Reading antibody mutations against a CHC2-type zinc finger protein

The target is a zinc finger CHC2-type domain-containing protein from Segatella copri.

Target sequence: MDINEIKQVPIVDFLYILGIEPVKHKASGLWYHAPYRNDRNPSLRVSTDKNVWYDYGIARGGDIFNLAGGIHQQQ

Starting antibody Fv, numbered sequentially along each chain: VH: QVQLVQSGAEVKKPGASVKVSCKASGYISIFYRIHWVRQAPGQRLEWMGWINHDFGIIRYSQKFQDRVTITRDTSTTTAYMELSSLRSEDTAVYYCALVLGEDLINFIQIWGQGTMVTVSS VL: DIVMTQSPDSLAVSLGERATINCKSSQSLQRFLSSNNHLAWYQQKPGQPPNLLIYWASTRASGVPDRFSGSGSGTDFTLTISSLQAEDVAVYYCHQTKQLPQTFGGGTKVEIK

The two are predicted to dock like this:
Amino acid sequence: MDINEIKQVPIVDFLYILGIEPVKHKASGLWYHAPYRNDRNPSLRVSTDKNVWYDYGIARGGDIFNLAGGIHQQQ
Amino acid sequence: QVQLVQSGAEVKKPGASVKVSCKASGYISIFYRIHWVRQAPGQRLEWMGWINHDFGIIRYSQKFQDRVTITRDTSTTTAYMELSSLRSEDTAVYYCALVLGEDLINFIQIWGQGTMVTVSS
Amino acid sequence: DIVMTQSPDSLAVSLGERATINCKSSQSLQRFLSSNNHLAWYQQKPGQPPNLLIYWASTRASGVPDRFSGSGSGTDFTLTISSLQAEDVAVYYCHQTKQLPQTFGGGTKVEIK
Repeated sequence: MDINEIKQVPIVDFLYILGIEPVKHKASGLWYHAPYRNDRNPSLRVSTDKNVWYDYGIARGGDIFNLAGGIHQQQ
Repeated sequence: QVQLVQSGAEVKKPGASVKVSCKASGYISIFYRIHWVRQAPGQRLEWMGWINHDFGIIRYSQKFQDRVTITRDTSTTTAYMELSSLRSEDTAVYYCALVLGEDLINFIQIWGQGTMVTVSS
Repeated sequence: DIVMTQSPDSLAVSLGERATINCKSSQSLQRFLSSNNHLAWYQQKPGQPPNLLIYWASTRASGVPDRFSGSGSGTDFTLTISSLQAEDVAVYYCHQTKQLPQTFGGGTKVEIK
């Protein structure tokens, strides 16, 4: 799978394959505990229609590559 | 081509522990996830848990959570499953099994040969 | 826990005839925003580990003969062997990956009549 194909991968499916599940399912999106930090309240929102994320705890967001990079660095 | 090779058969007494190893050879992706599944004689397959090798994320079946420990050695691409406080009903073949995760295929694609664990007095 | 119920428990089929195996889940195997069914079928021959036949309910895995097909959606799924061969004698399991704990059906033993 090349870089362009990876960008089309839904973030929700990427997180699922890693074993990371949403804790809230709302009209605004899927809400997660941010997997790259000690996030006690679900602050990470994933937008399924735009395929982006935003972490309200640190005021940062991005695409699947930014998320994967953050997860891998924390490990 | 990825192959999973498990450690050899074990005979244990009730109350003991067993640790089964599972070594992967071949190409490994960041989605690499090892499942542990057991099968008692004549019984259905029973999922015990999994570990994502690269990220270190572990999930356990609630049934086994108090007795099973899944670990990994990143330097040797080896996963381990340790089951403690063994009982006779833990007699089973224990499989490690691999989800490659390529193209988001989240299903077990490769199975180890199995490790027979016999628990008898 | 999602309970997976297979029927029949055993099935005897003449060579060249159709074998049909049913699997029912206690909950839909579709997740959130996906219509994909998180259901796989495995074949297990005596003395061997399981082998993947079908994933996403209907997609044949690489190297699986065309006589194997999967169908169904939601809670009701079927594995069909269109023309049973001698090498198809095995136990067949359905498996859900929608949620933890992942669970398997009780198996269907297929034999030659």

All structures and mutation effects here are inferred from computer predictions, and none has been measured.

Step 1 puts proline in place of heavy Phe55 and alanine in place of light Leu33. Predicted binding is reduced, and the starting design remains the baseline. Phe55, in CDR-H2, lies against target Leu18, Ile71 and His72, with a backbone hydrogen bond to Gln75, whereas light Leu33 only grazes the target. The variant cannot be placed reliably, but proline would remove the aromatic ring and constrain the loop, making it the likelier culprit.

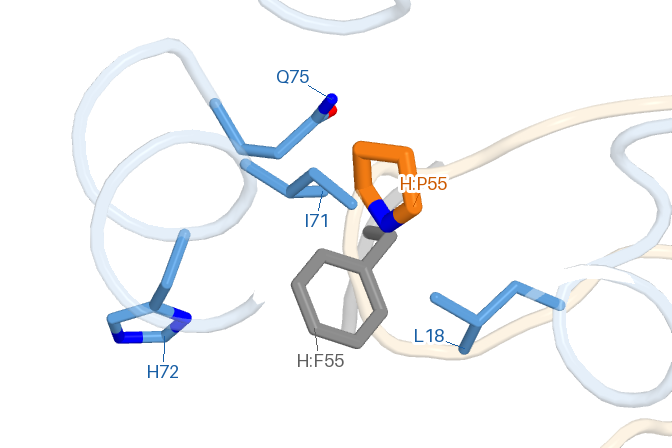
Proline (orange) in place of heavy Phe55 (gray), overlaid on the earlier pose beside target Leu18, Ile71, His72 and Gln75 (blue). Each close-up shows one of several predicted models, with close polar atoms joined by dashes; the text follows the consensus of the predictions, so the two can differ.

Step 2 brings tyrosine in place of heavy Asp54 and threonine in place of heavy Val99. The pair is expected to enhance affinity and becomes the baseline. Asp54 hardly reaches target His72, while tyrosine rests against it and forms a hydrogen bond, as suits a ring with a polar tip. Position 99, in CDR-H3, makes no consistent target contact before or after. Tyrosine offers the more visible explanation, though an indirect effect of threonine remains possible.

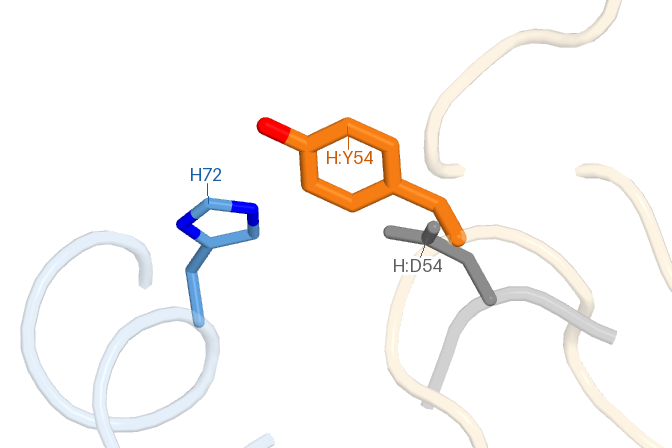
Tyrosine in place of heavy Asp54, with target His72.

Step 3 tries tryptophan in place of heavy Tyr54 and alanine in place of heavy Arg59. Predicted binding is reduced, so neither is kept. Tyr54 hydrogen-bonds to target His72, and Arg59 to the backbone of target Gly19. No dependable complex emerges, and either lost bond could matter: tryptophan has a different polar geometry, and alanine has no side-chain donor.

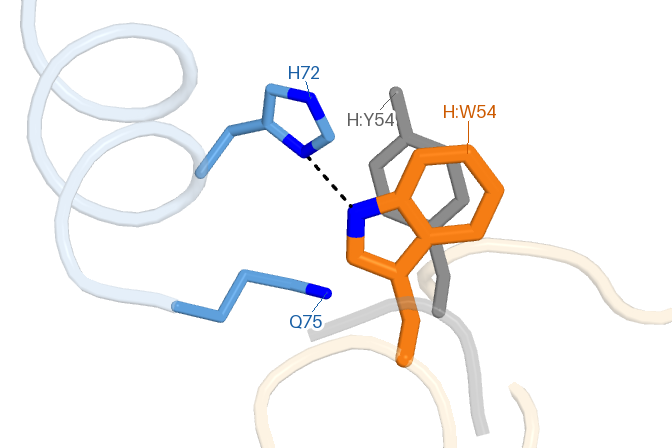
Tryptophan in place of heavy Tyr54, near target His72 and Gln75.

Step 4 moves to CDR-L1, with leucine in place of light Arg31 and valine in place of light Leu33. This is expected to reduce affinity sharply, and the baseline stands. Arg31 lies on target Tyr16 and forms a salt bridge with Glu21, while Leu33 merely brushes Thr48. The new binding mode is uncertain, but leucine cannot pair with a carboxylate, so suspicion falls on losing the arginine.

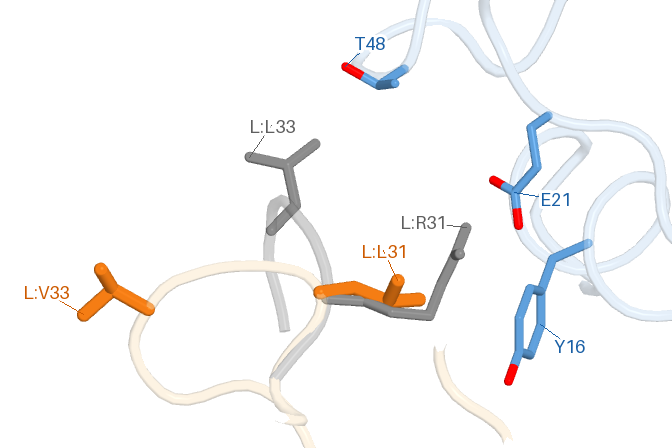
Leucine in place of light Arg31 and valine in place of light Leu33, overlaid on the earlier pose with target Tyr16, Glu21 and Thr48.

Step 5 is a single mutation, tryptophan in place of heavy Phe55. Predicted binding is greatly improved, giving a new baseline. Phenylalanine touches target Phe14, Leu18, Ile71 and His72. With tryptophan the antibody shifts, and the larger ring keeps Phe14 while reaching Ile6, Ile64, Phe65 and Ala68. A broad indole probably fills this hydrophobic patch between helices more fully. Neighbors move too: heavy Tyr54 now meets target Ile6, and heavy Phe31 leaves target Phe14 and gains Val9.

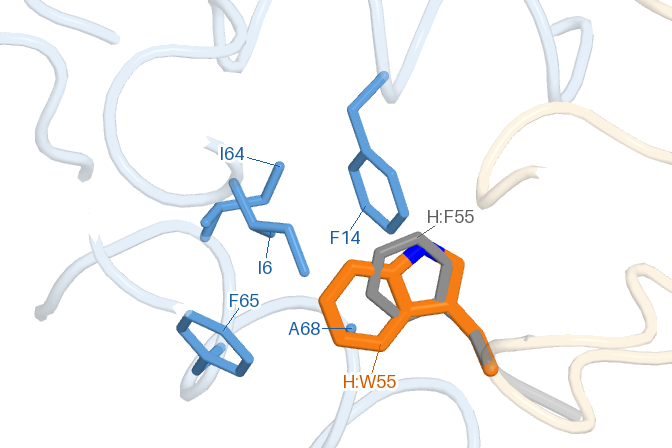
Tryptophan in place of heavy Phe55, with the old binder overlaid on the new pose beside target Ile6, Phe14, Ile64, Phe65 and Ala68.

Step 6 combines phenylalanine in place of heavy Trp55 with leucine in place of light His38. Predicted binding is strongly reduced, and both are dropped. The antibody shifts, and the smaller ring gives up target Ile6, Ile64 and Phe65, returning toward Leu18, Ile71 and His72. In CDR-L1, leucine still touches target Tyr16 but cannot make histidine's hydrogen bond to it. Both losses may contribute.

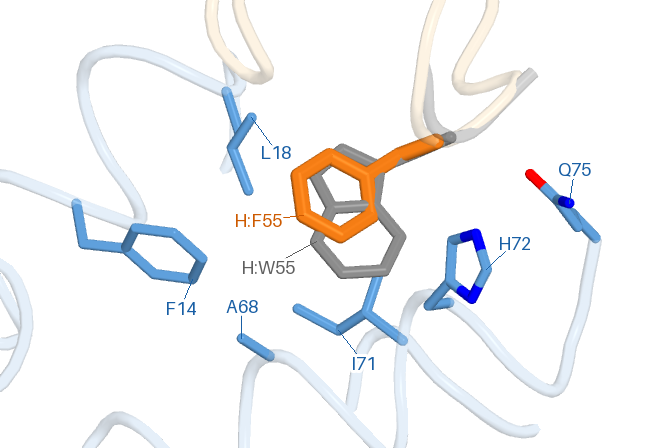
Phenylalanine in place of heavy Trp55, with the old binder overlaid on the new pose beside target Phe14, Leu18, Ala68, Ile71 and His72.

Step 7 uses leucine in place of both heavy Arg33 and light Arg31. The expected result is much lower affinity, leaving the baseline as it is. Heavy Arg33, in CDR-H1, hydrogen-bonds to the backbone of target Ile17. Light Arg31 does likewise at Tyr16, besides pairing with Glu21. Leucine side chains can do none of this, and the variant finds no convincing placement. The light chain mutation is the one shared with step 4.

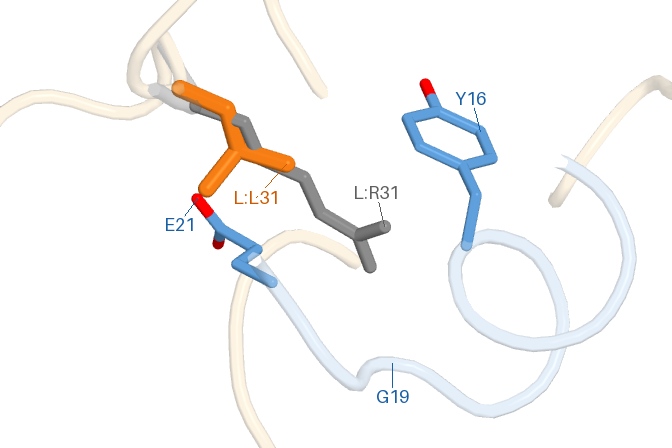
Leucine in place of light Arg31, overlaid on the earlier pose with target Tyr16, Gly19 and Glu21.

Step 8 has tyrosine in place of heavy Phe31 and serine in place of heavy Leu104. Predicted binding is reduced by a wide margin, so the pair is discarded. Phe31, in CDR-H1, sits against target Val9 and Ile17, and Leu104, in CDR-H3, against Asp13 and Tyr16. A hydroxyl might be unwelcome beside those aliphatic side chains near position 31, but without a trustworthy structure the cause stays open.

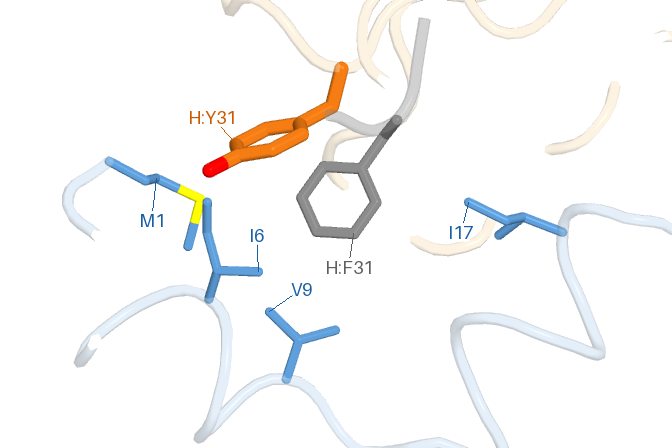
Tyrosine in place of heavy Phe31, overlaid on the earlier pose with target Met1, Ile6, Val9 and Ile17.

Step 9 introduces tyrosine in place of heavy Leu104 and leucine in place of light Phe32. Affinity is expected to fall steeply, and the baseline holds. Phe32, in CDR-L1, covers target Pro22, Val23 and Lys24, and its backbone bonds to Glu21. Leucine offers less surface there, while tyrosine might crowd target Asp13 and Tyr16. Both ideas are tentative, since the modelled complex is unreliable.

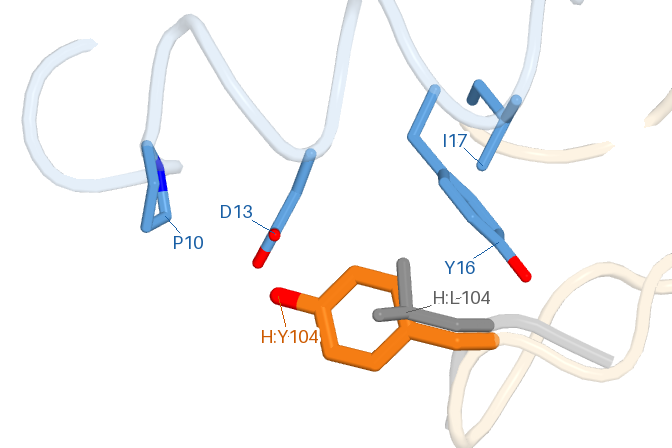
Tyrosine in place of heavy Leu104, overlaid on the earlier pose with target Pro10, Asp13, Tyr16 and Ile17.

Step 10 pairs leucine in place of heavy Phe31 with phenylalanine in place of heavy Trp55. Predicted binding is reduced, and neither carries forward. The antibody shifts, with position 31 keeping target Ile17 but trading Val9 for Phe14. Phe55 takes the same contacts as in step 6, away from target Ile6 and Phe65. That repetition suggests the smaller ring drives the shift, leaving leucine's own effect unclear.

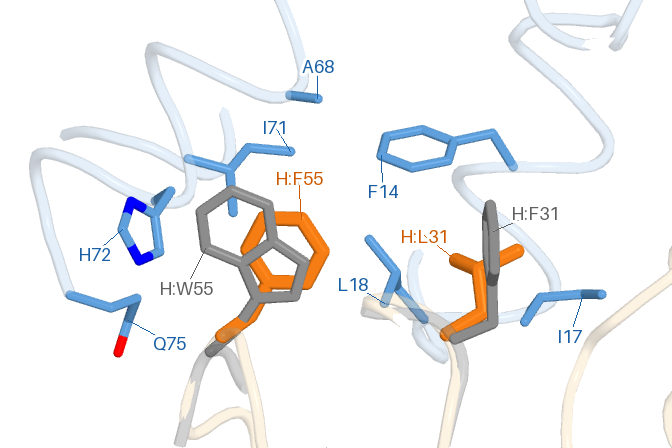
Leucine in place of heavy Phe31 and phenylalanine in place of heavy Trp55, with the old binder overlaid on the new pose near target Phe14, Ile17, Leu18 and Ile71.

Step 11 tests proline in place of heavy Ile57 and leucine in place of light Phe32. These mutations are expected to reduce affinity greatly and are set aside. Ile57 spans target Phe14, Leu18, Ala68, Ile71 and His72, a mostly nonpolar surface suited to a branched side chain. Proline could lose that packing and distort CDR-H2, while light Leu32 removes the ring beside target Pro22. No firm pose is available to check either idea.

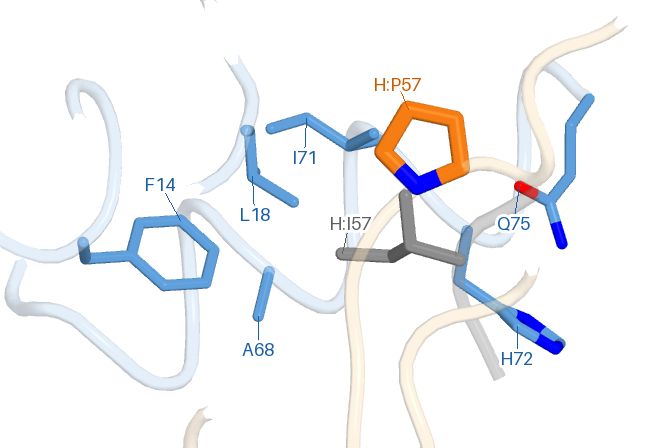
Proline in place of heavy Ile57, overlaid on the earlier pose with target Phe14, Leu18, Ala68, Ile71 and His72.

Step 12 places leucine in place of heavy Arg33 and glycine in place of heavy Leu104. Predicted binding is improved, and both join the baseline. Leu33 loses arginine's hydrogen bond but still contacts target Ile17, a natural hydrophobic partner. Gly104 gives up packing against target Asp13 and only skims Tyr16 and Ile17. The contacts do not readily explain the gain, and neither mutation can claim it alone. Still, heavy Leu33 is tolerated here, which points further toward light Arg31 as the costly loss in step 7.

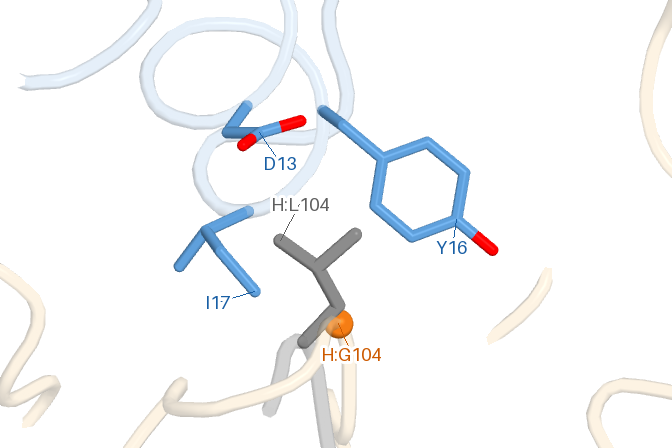
Glycine in place of heavy Leu104, with target Asp13, Tyr16 and Ile17.

Step 13 takes phenylalanine in place of heavy Gly56 and leucine in place of light Phe32. Predicted binding is essentially unchanged, so the baseline stays. Phe56, in CDR-H2, retains the backbone bond to target Gln75 and adds packing and a backbone bond to His72. Leu32 keeps target Glu21, Pro22 and Val23 but loses Lys24. The effects may be small or may cancel. Either way, light Leu32 can be accommodated, so its heavy chain partners in steps 9 and 11 look more suspect.

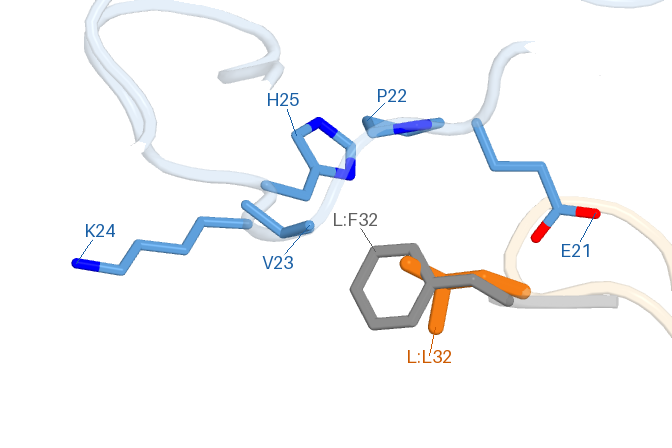
Leucine in place of light Phe32, with target Glu21, Pro22, Val23, Lys24 and His25.

Step 14 makes one mutation, phenylalanine in place of heavy Trp55. It is expected to reduce affinity and is not adopted. The ring still meets target Phe14, Phe65 and Ala68 but no longer reaches Ile6, and neighboring heavy Gly56 loses its backbone bond to Gln75. Tryptophan's advantage therefore holds in this background too, plausibly through its greater reach.

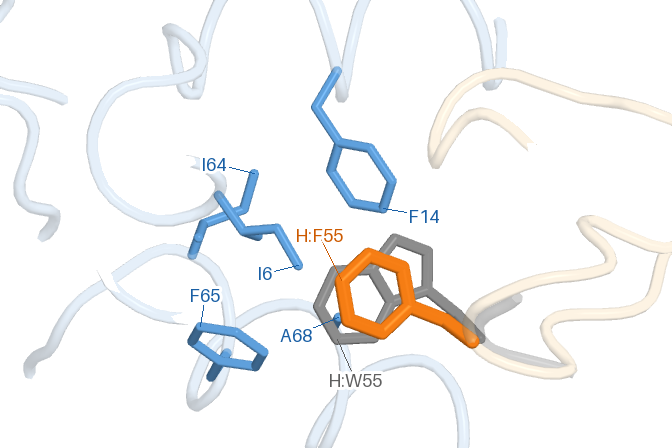
Phenylalanine in place of heavy Trp55, with target Ile6, Phe14, Ile64, Phe65 and Ala68.

Step 15 has phenylalanine in place of heavy Leu33 and aspartate in place of heavy Gly56. Predicted binding is severely reduced, and the baseline is retained. Leu33 rests on target Ile17, where a rigid ring may fit poorly. Gly56 bonds through its backbone to target Gln75. Since phenylalanine is accommodated there in step 13, charge seems a likelier problem than size, although the variant's placement is too uncertain to assign blame.

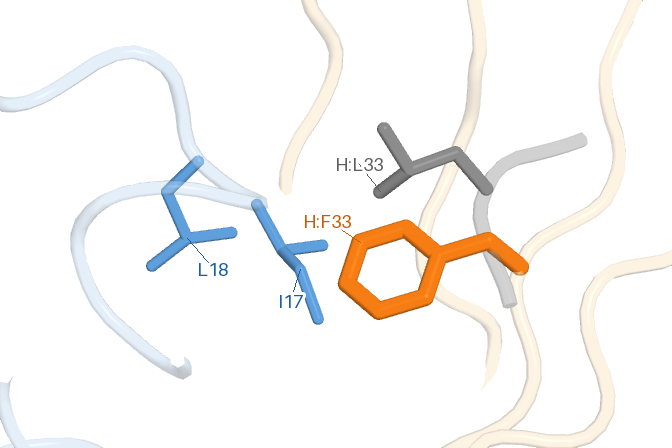
Phenylalanine in place of heavy Leu33, with target Ile17 and Leu18.

The best design is the one from step 12, with a confidently modelled interface and predicted binding greatly improved over the start. It carries heavy Leu33, Tyr54, Trp55, Thr99 and Gly104, and the original light chain.

Final sequence: VH: QVQLVQSGAEVKKPGASVKVSCKASGYISIFYLIHWVRQAPGQRLEWMGWINHYWGIIRYSQKFQDRVTITRDTSTTTAYMELSSLRSEDTAVYYCALTLGEDGINFIQIWGQGTMVTVSS VL: DIVMTQSPDSLAVSLGERATINCKSSQSLQRFLSSNNHLAWYQQKPGQPPNLLIYWASTRASGVPDRFSGSGSGTDFTLTISSLQAEDVAVYYCHQTKQLPQTFGGGTKVEIK

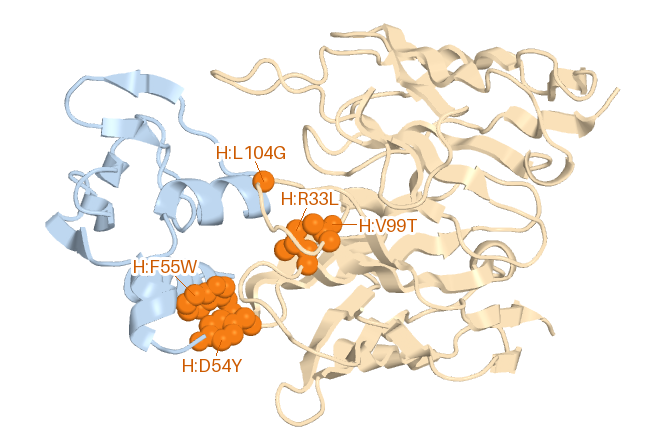
The final complex, with the target pale blue, the antibody pale orange and side chains that differ from the start as orange spheres.

For this target, the predictions favor broad hydrophobic coverage of the helices by the heavy chain. The clearest preference is tryptophan over phenylalanine at heavy 55, against target Ile6, Phe14, Phe65 and Ala68. Around it, heavy Ile30, Phe31, Leu33 and Tyr54 cover target Ile6, Val9 and Ile17, while heavy Trp50 meets Leu18 and heavy Ile57 meets Ala68, Ile71 and His72. The backbones of heavy Gly56 and Ile58 hold target Gln75. Heavy 104 needs no large side chain when paired with heavy Leu33.

On the light chain, the predictions favor polar partners for target Tyr16 and Glu21, supplied by Arg31 and His38, and a hydrophobic residue at 32 along target Pro22 and Val23. They argue against leucine at light 31 or 38, proline at heavy 55 or 57, aspartate at heavy 56, and phenylalanine at heavy 33 or tyrosine at heavy 31 or 104. Those warnings all come from paired mutations, so they are less certain than the preference for tryptophan.